Side-chain replacements in a minibinder against a mycobacterial DUF3060 protein

How does a binder grip a β-sheet surface rich in serine and threonine? Such small polar side chains offer little hydrophobic area to bury, and water already satisfies their hydroxyls. That was the problem posed by our target, a DUF3060 domain-containing protein from Mycobacterium.

The target sequence was: MPDAGTLQLSGAGTTKTLPCHAGYLSVSGKNNTITLTGHCTSVTVSGNDNRVAVDSTDALSASGAGNVVVYHWGSPKIVSAGTANVVRQG

The starting design, a 93-residue minibinder, was: NNNGGGGNTITLSAKEIAALKKAMEAYTDDIIAEGVDKKDVDLDEYMIMHVVATLDASTDSITSATALLNAIKKKKEFTKRLIIREIRAKKAS

Modelled complex:
Amino acid sequence: MPDAGTLQLSGAGTTKTLPCHAGYLSVSGKNNTITLTGHCTSVTVSGNDNRVAVDSTDALSASGAGNVVVYHWGSPKIVSAGTANVVRQG
Amino acid sequence: NNNGGGGNTITLSAKEIAALKKAMEAYTDDIIAEGVDKKDVDLDEYMIMHVVATLDASTDSITSATALLNAIKKKKEFTKRLIIREIRAKKAS
């Protein structure tokens, strides 16, 4: 069984909006547009050309290529790697 | 980009990712002893980044790749449990 509070989202060209509930969210795959509402504990984005928005989170990481991750407020700890990934407040 | 940006950002080089992977690989025997099949212990870049991000979120004092590496080595039970959780979540998905 998957552990409570951990979600892995993958796909190709998927658009989803879901609440974090202080969870550990992972986004991978290609060309996904994910909106995470509320507060996450951790958001990890990998894969290619994904667009992820989160209201707030304690941590963000981005790897892979061409991913764009936006947090709306707060001061998350950011870990970045890979190529042409953007993590910004917006 | 060349500069590290604000104080909350850690940018990891390929060398630093390799070092973090190696530190996580030190838990392989312990993870297998917990009942995880050896073939499921796959520490790809996604797994490494997810574990690192989660560890970073749980420890407010981490501000560098060196601090991440030290935390992986020091917080043995937390790191082991986190890796096991992510392996099991990946297998179930």

Every structure and binding outcome here was a prediction, with no experimental measurement behind it.

At the outset, binder residues Asn8 to Leu12 paired backbone to backbone with the target strand carrying Ile78 and Ser80. The binder's second helix lay across the sheet, and its fourth reached the target's N-terminal end. Each variant was compared with the template, meaning the best design up to that point.

1. Assuming the binder acquired M49I, the complex was predicted to be less stable. Met49, on the second helix, had rested against target Ser61, Ser63, Val79, Ser80 and Ala81. Isoleucine gave no reliable model of the complex, but its shorter, branched side chain may have been unable to span that patch.

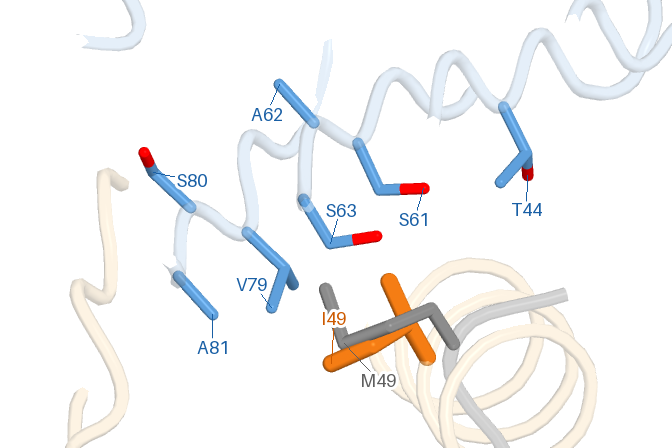
M49I is shown near target Ser61, Ser63 and Val79, with the old side chain gray, the new one orange and target residues blue. Dashes in these pictures mark polar contacts in a single prediction; the discussion ignores those that don't recur across predictions.

2. Once L12W was introduced, the binder was expected to hold the target far more loosely. Binder Leu12 had touched target Val79 and shared a backbone hydrogen bond with Ser80. The variant could not be placed with confidence; perhaps the bulky indole crowded the paired strands.

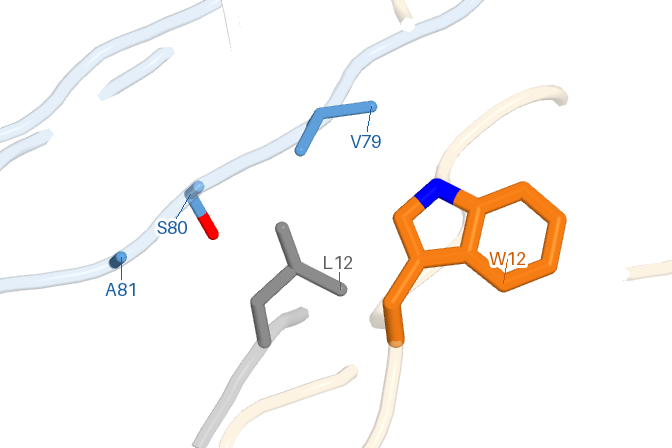
L12W is shown beside target Val79, Ser80 and Ala81.

3. Carrying V52L, the binder was computed to bind worse than the template. Val52, on the second helix, had also leaned on target Val79. Leucine's position was uncertain, so I can only suggest that there was little room for its extra carbon. The starting design remained the template.

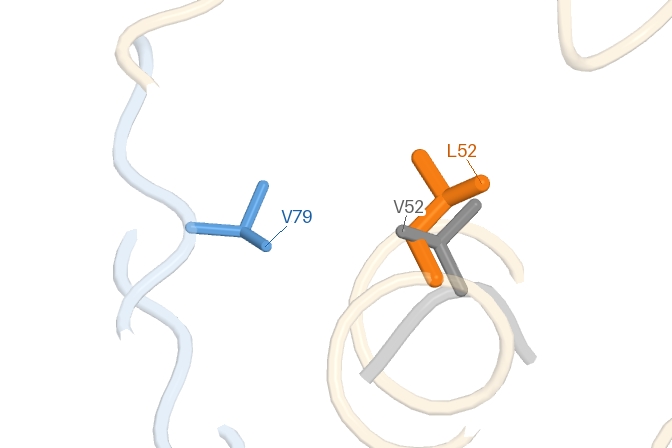
V52L is shown beside target Val79.

4. If the binder was edited by D56A, it was predicted to bind more strongly. Binder Asp56 had lain against target Lys77 and Val79 without forming a salt bridge. Alanine kept the Lys77 contact, while binder Ala53 took over from Val52 against Val79. A small, helix-friendly residue plausibly spared the cost of stripping water from a carboxylate. This variant became the template.

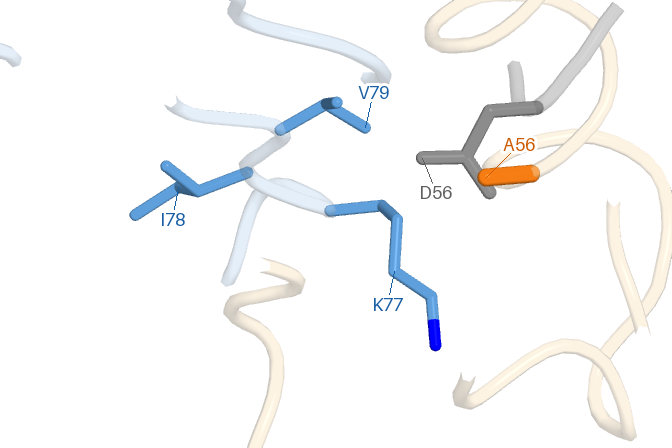
D56A is shown with target Lys77, Ile78 and Val79.

5. One would have expected the M49K variant, compared with the new template, to bind far more weakly. No dependable structure showed what became of methionine's contacts around target Ser61 and Val79. Lysine is also long and flexible, which points to its charge as the likely difficulty.

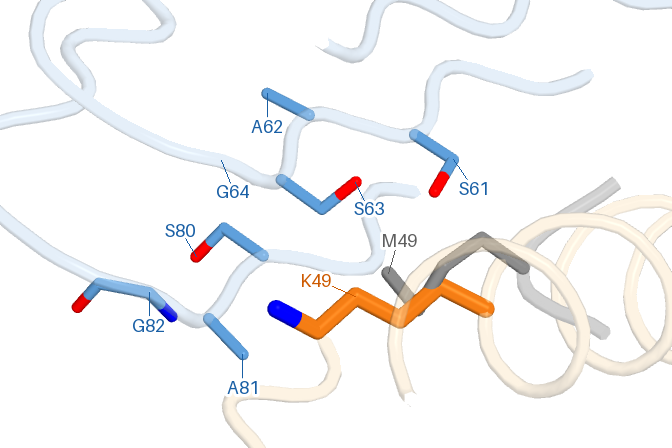
M49K is shown near target Ser61, Ser63 and Ala81.

6. A note on R85N: predicted binding stayed about level. Arg85, on the fourth helix, had formed a salt bridge with target Asp3 and touched Thr6 and Tyr24. Asparagine made no lasting contact, though binder Glu86 gained a hydrogen bond to Thr6. Either that compensated or the arginine contributed little, and the template was unchanged.

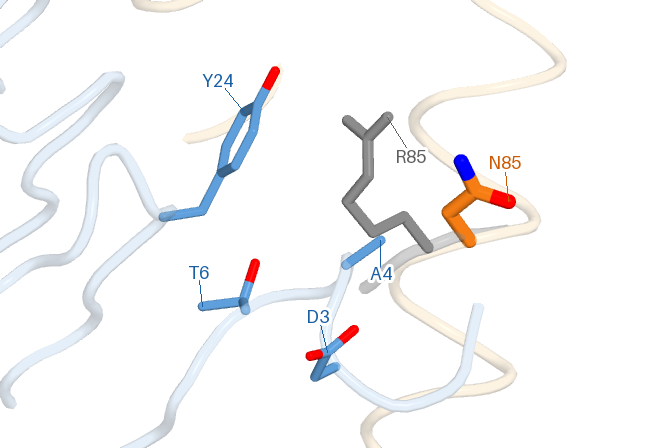
R85N is shown with target Asp3, Thr6 and Tyr24.

7. Assuming the binder took on L82I, the modelled complex was about as stable as before. Binder Leu82 had only grazed target Tyr24, and isoleucine found no consistent partner. Binder Thr54 lost its hydrogen bond to target Ser42, and Arg85 its salt bridge, suggesting that neither was decisive. Leucine stayed.

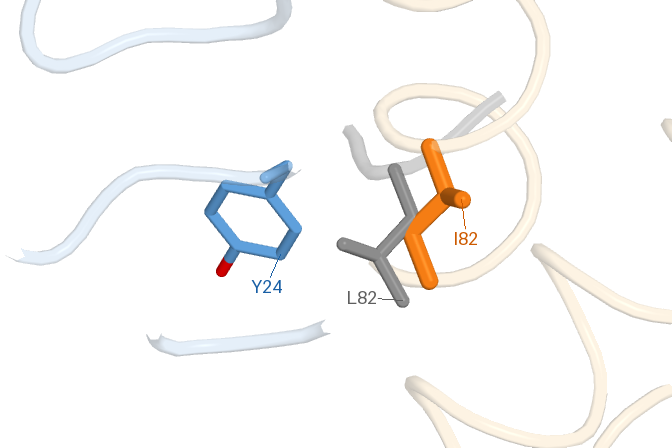
L82I is shown near target Tyr24.

8. Once A89R was in place, the binder was predicted to bind much as before. Both side chains rested on target Thr6. Binder Ser93 gained a hydrogen bond to target Gln8, while binder Tyr46, His50 and Thr54 each lost a contact. These changes may have cancelled out, and the replacement was not kept.

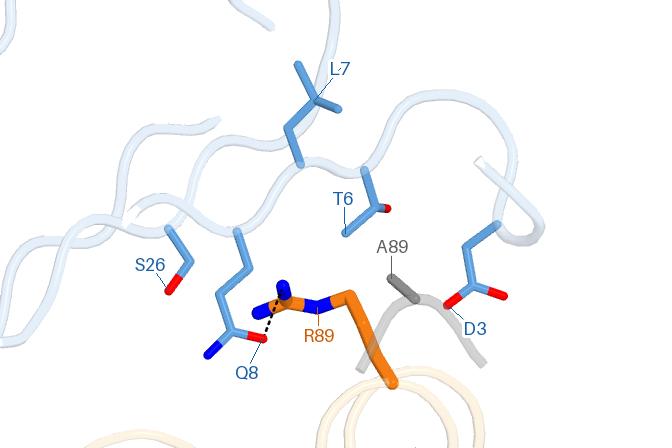
A89R is shown with target Asp3, Thr6 and Gln8.

9. Carrying E86F, the binder was computed to bind better than the template. Glu86, on the fourth helix, had offered only a backbone hydrogen bond to target Gln8. Phenylalanine instead settled against target Thr6 and Tyr24, whose methyl group and aromatic ring probably supplied nonpolar surface worth covering. E86F joined D56A in the template.

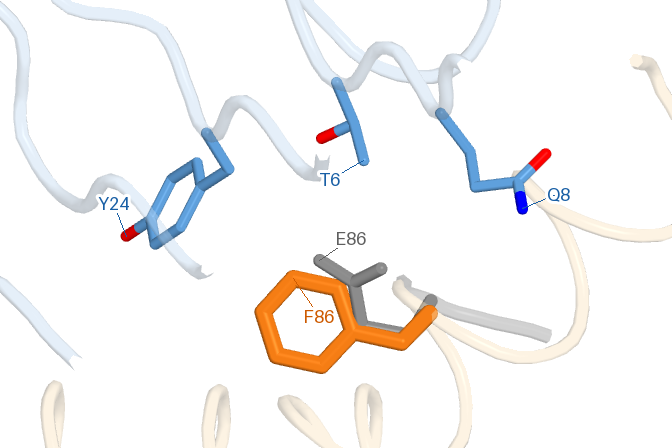
E86F is shown with target Thr6, Gln8 and Tyr24.

10. If the binder received M49E, it was expected to bind much less strongly. Glutamate touched target Thr44 and hydrogen-bonded to Ser63, but gave up methionine's contacts with Ser61, Val79 and Ala81. Binder Ala53 also left Val79, while binder His50 gained a hydrogen bond to target Ser26. The new bonds apparently could not repay lost packing and a partly buried charge.

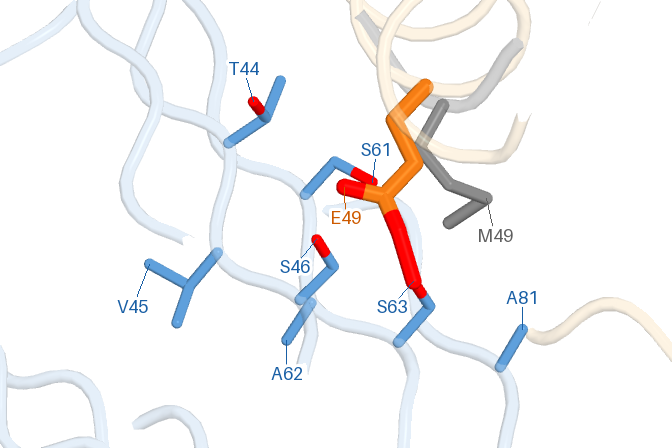
M49E is shown among target Thr44, Ser61, Ser63 and Ala81.

11. One would have expected the H50A variant to bind far more weakly than the template. Binder His50 had contacted target Tyr24, Leu25, Ser26 and Thr44 and hydrogen-bonded to Ser42. Alanine held none of these, and the binder shifted: its Val52 moved onto target Ala59, Leu60 and Ser61, while its Tyr46 and Met49 lost contacts. The imidazole, both flat and polar, seemed to anchor the helix among the hydroxyls.

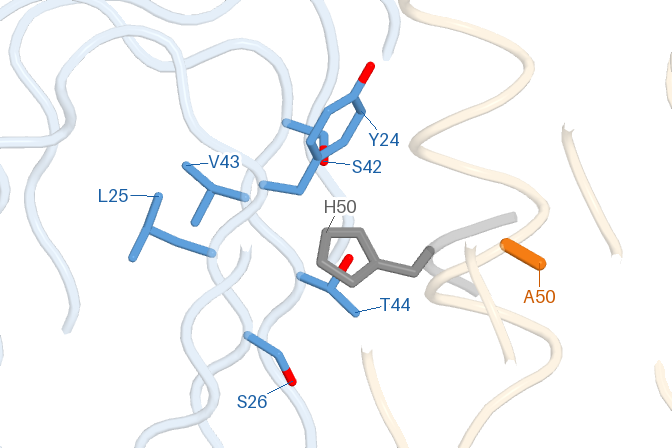
H50A is shown with target Tyr24, Ser26, Ser42 and Thr44.

12. A note on M49S: predicted binding fell sharply. Serine hydrogen-bonded to target Ser63 but preserved none of methionine's packing. Since serine is neutral, charge alone could not explain this position. Taken together, the replacements suggested a need for a long, flexible, nonpolar side chain.

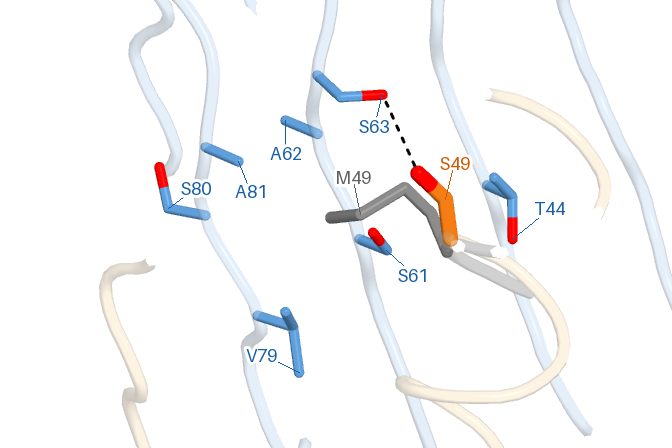
M49S is shown near target Ser61, Ser63 and Val79.

13. Assuming the binder acquired L12W, now alongside D56A+E86F, the complex was again predicted to be far less stable. Leucine had still been resting on target Val79, and tryptophan again yielded no trustworthy arrangement. The helix replacements had presumably made no extra room beside the strand.

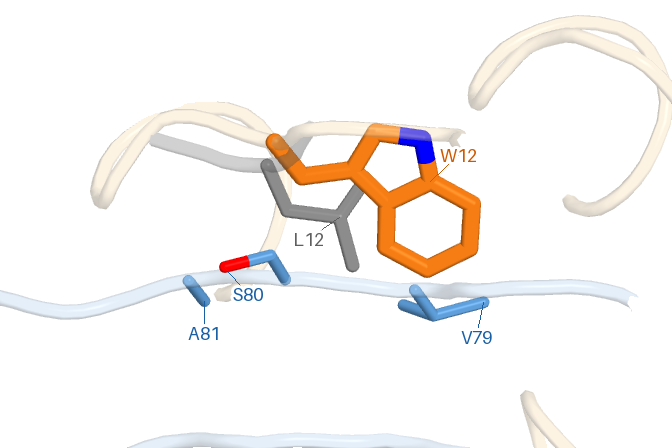
L12W is shown with target Val79, Ser80 and Ala81.

14. Once L82V was introduced, modelled binding remained about the same. Valine lost leucine's faint touch on target Tyr24. Binder Ile10 gained contact with target Val79, and binder Tyr46 with Val27 and Ser28, while binder His50 and Ala53 lost contacts. Position 82 again looked peripheral, and the template kept leucine.

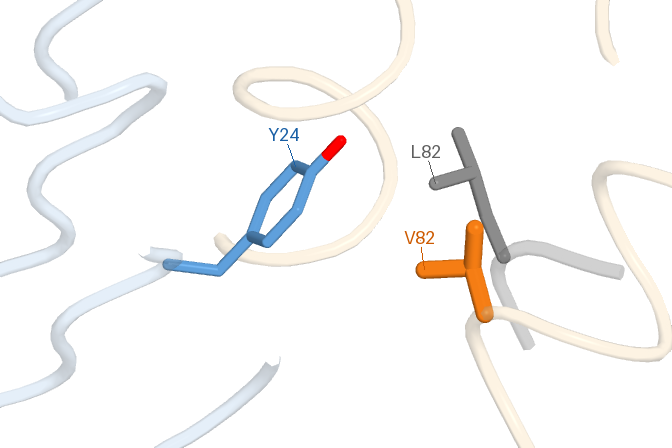
L82V is shown near target Tyr24.

15. Carrying R85D, the binder was predicted to bind worse than the template. Aspartate lost arginine's contacts with target Asp3, Thr6 and Tyr24. Binder Phe86 moved from Thr6 to Gln8, and binder His50 lost its bond to Ser42. Neutral asparagine had been tolerated in an earlier template, so repulsion from Asp3 was a reasonable explanation.

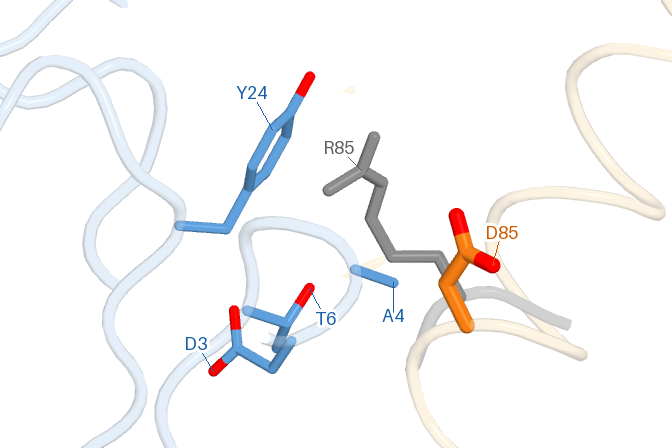
R85D is shown with target Asp3, Thr6 and Tyr24.

16. If the binder was edited by E45Y, it was computed to bind less strongly. Glu45, on the second helix, had lain against target Ser63, whereas tyrosine made no persistent contact. Losing either that contact or the negative charge may have mattered.

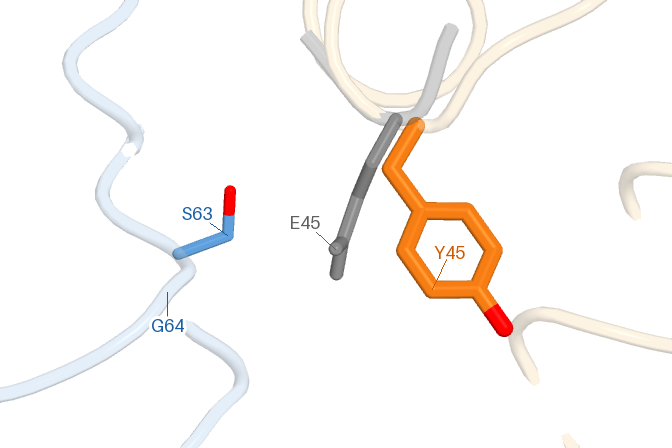
E45Y is shown beside target Ser63 and Gly64.

17. One would have expected the Y46N variant to bind more tightly than the template. Binder Tyr46 had rested on target Gln8 and Ser26. Asparagine hydrogen-bonded to target Ser26 and Ser46, and binder Phe86 gained a backbone hydrogen bond to Gln8. A compact amide, both donor and acceptor, probably matched these serines better than a large ring did. The replacement was carried forward.

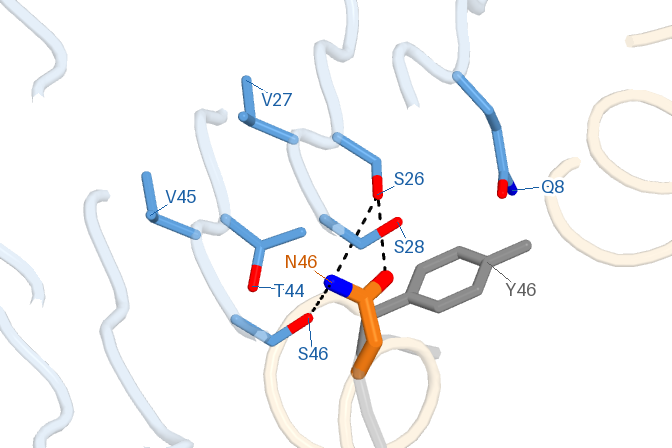
Y46N is shown with target Gln8, Ser26 and Ser46.

18. A note on E45R: predicted binding dropped steeply. Arginine still touched target Ser63, so that contact did not explain the result. Binder His50 gained contacts, but binder Asn46 lost its packing on target Ser46, and Met49 drew away from Ser80 and Ala81. As with tyrosine, added bulk or the missing negative charge may have been responsible. Glutamate stayed.

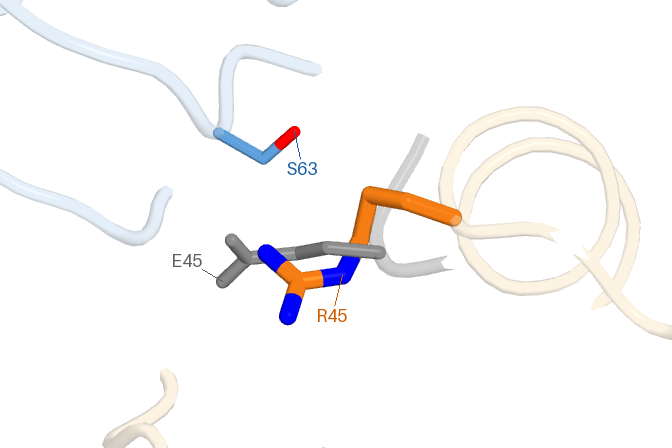
E45R is shown beside target Ser63.

The best design overall carried Y46N+D56A+E86F. It was predicted to bind far better than the start, with a confidently modelled interface.

Its sequence was: NNNGGGGNTITLSAKEIAALKKAMEAYTDDIIAEGVDKKDVDLDENMIMHVVATLAASTDSITSATALLNAIKKKKEFTKRLIIRFIRAKKAS

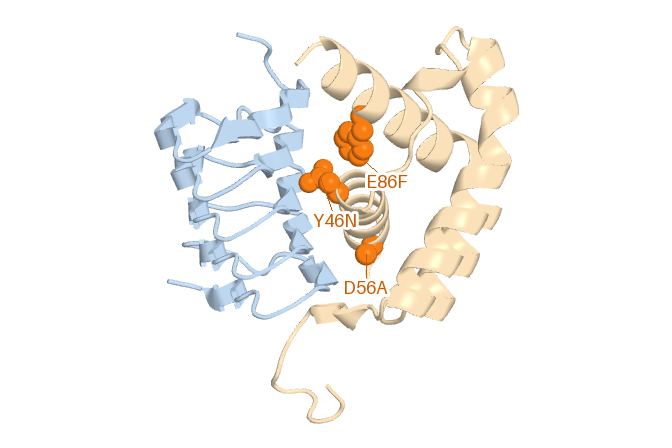
The final complex is shown with the target pale blue, the binder pale orange and the side chains that differ from the start as orange spheres.

So what did this target want from a binder? The predictions favored a binder strand paired with target Ile78 and Ser80, with leucine at binder position 12. On the second helix, they favored flexible, nonpolar Met49 and the polar ring of His50 as anchors, supported by Glu45, a small amide at 46, valine at 52 and alanine at 56. On the fourth helix, they favored an aromatic ring at 86 against target Thr6 and Tyr24, while binder positions 82 and 89 tolerated the replacements tried.

They argued against extra bulk at binder positions 12 and 52, charged or shorter side chains at 49, removing the ring at 50, tyrosine or arginine at 45, and an acid at 85 near target Asp3. Even on this hydroxyl-rich sheet, a new hydrogen bond was not predicted to make up for the loss of a well-fitted anchor.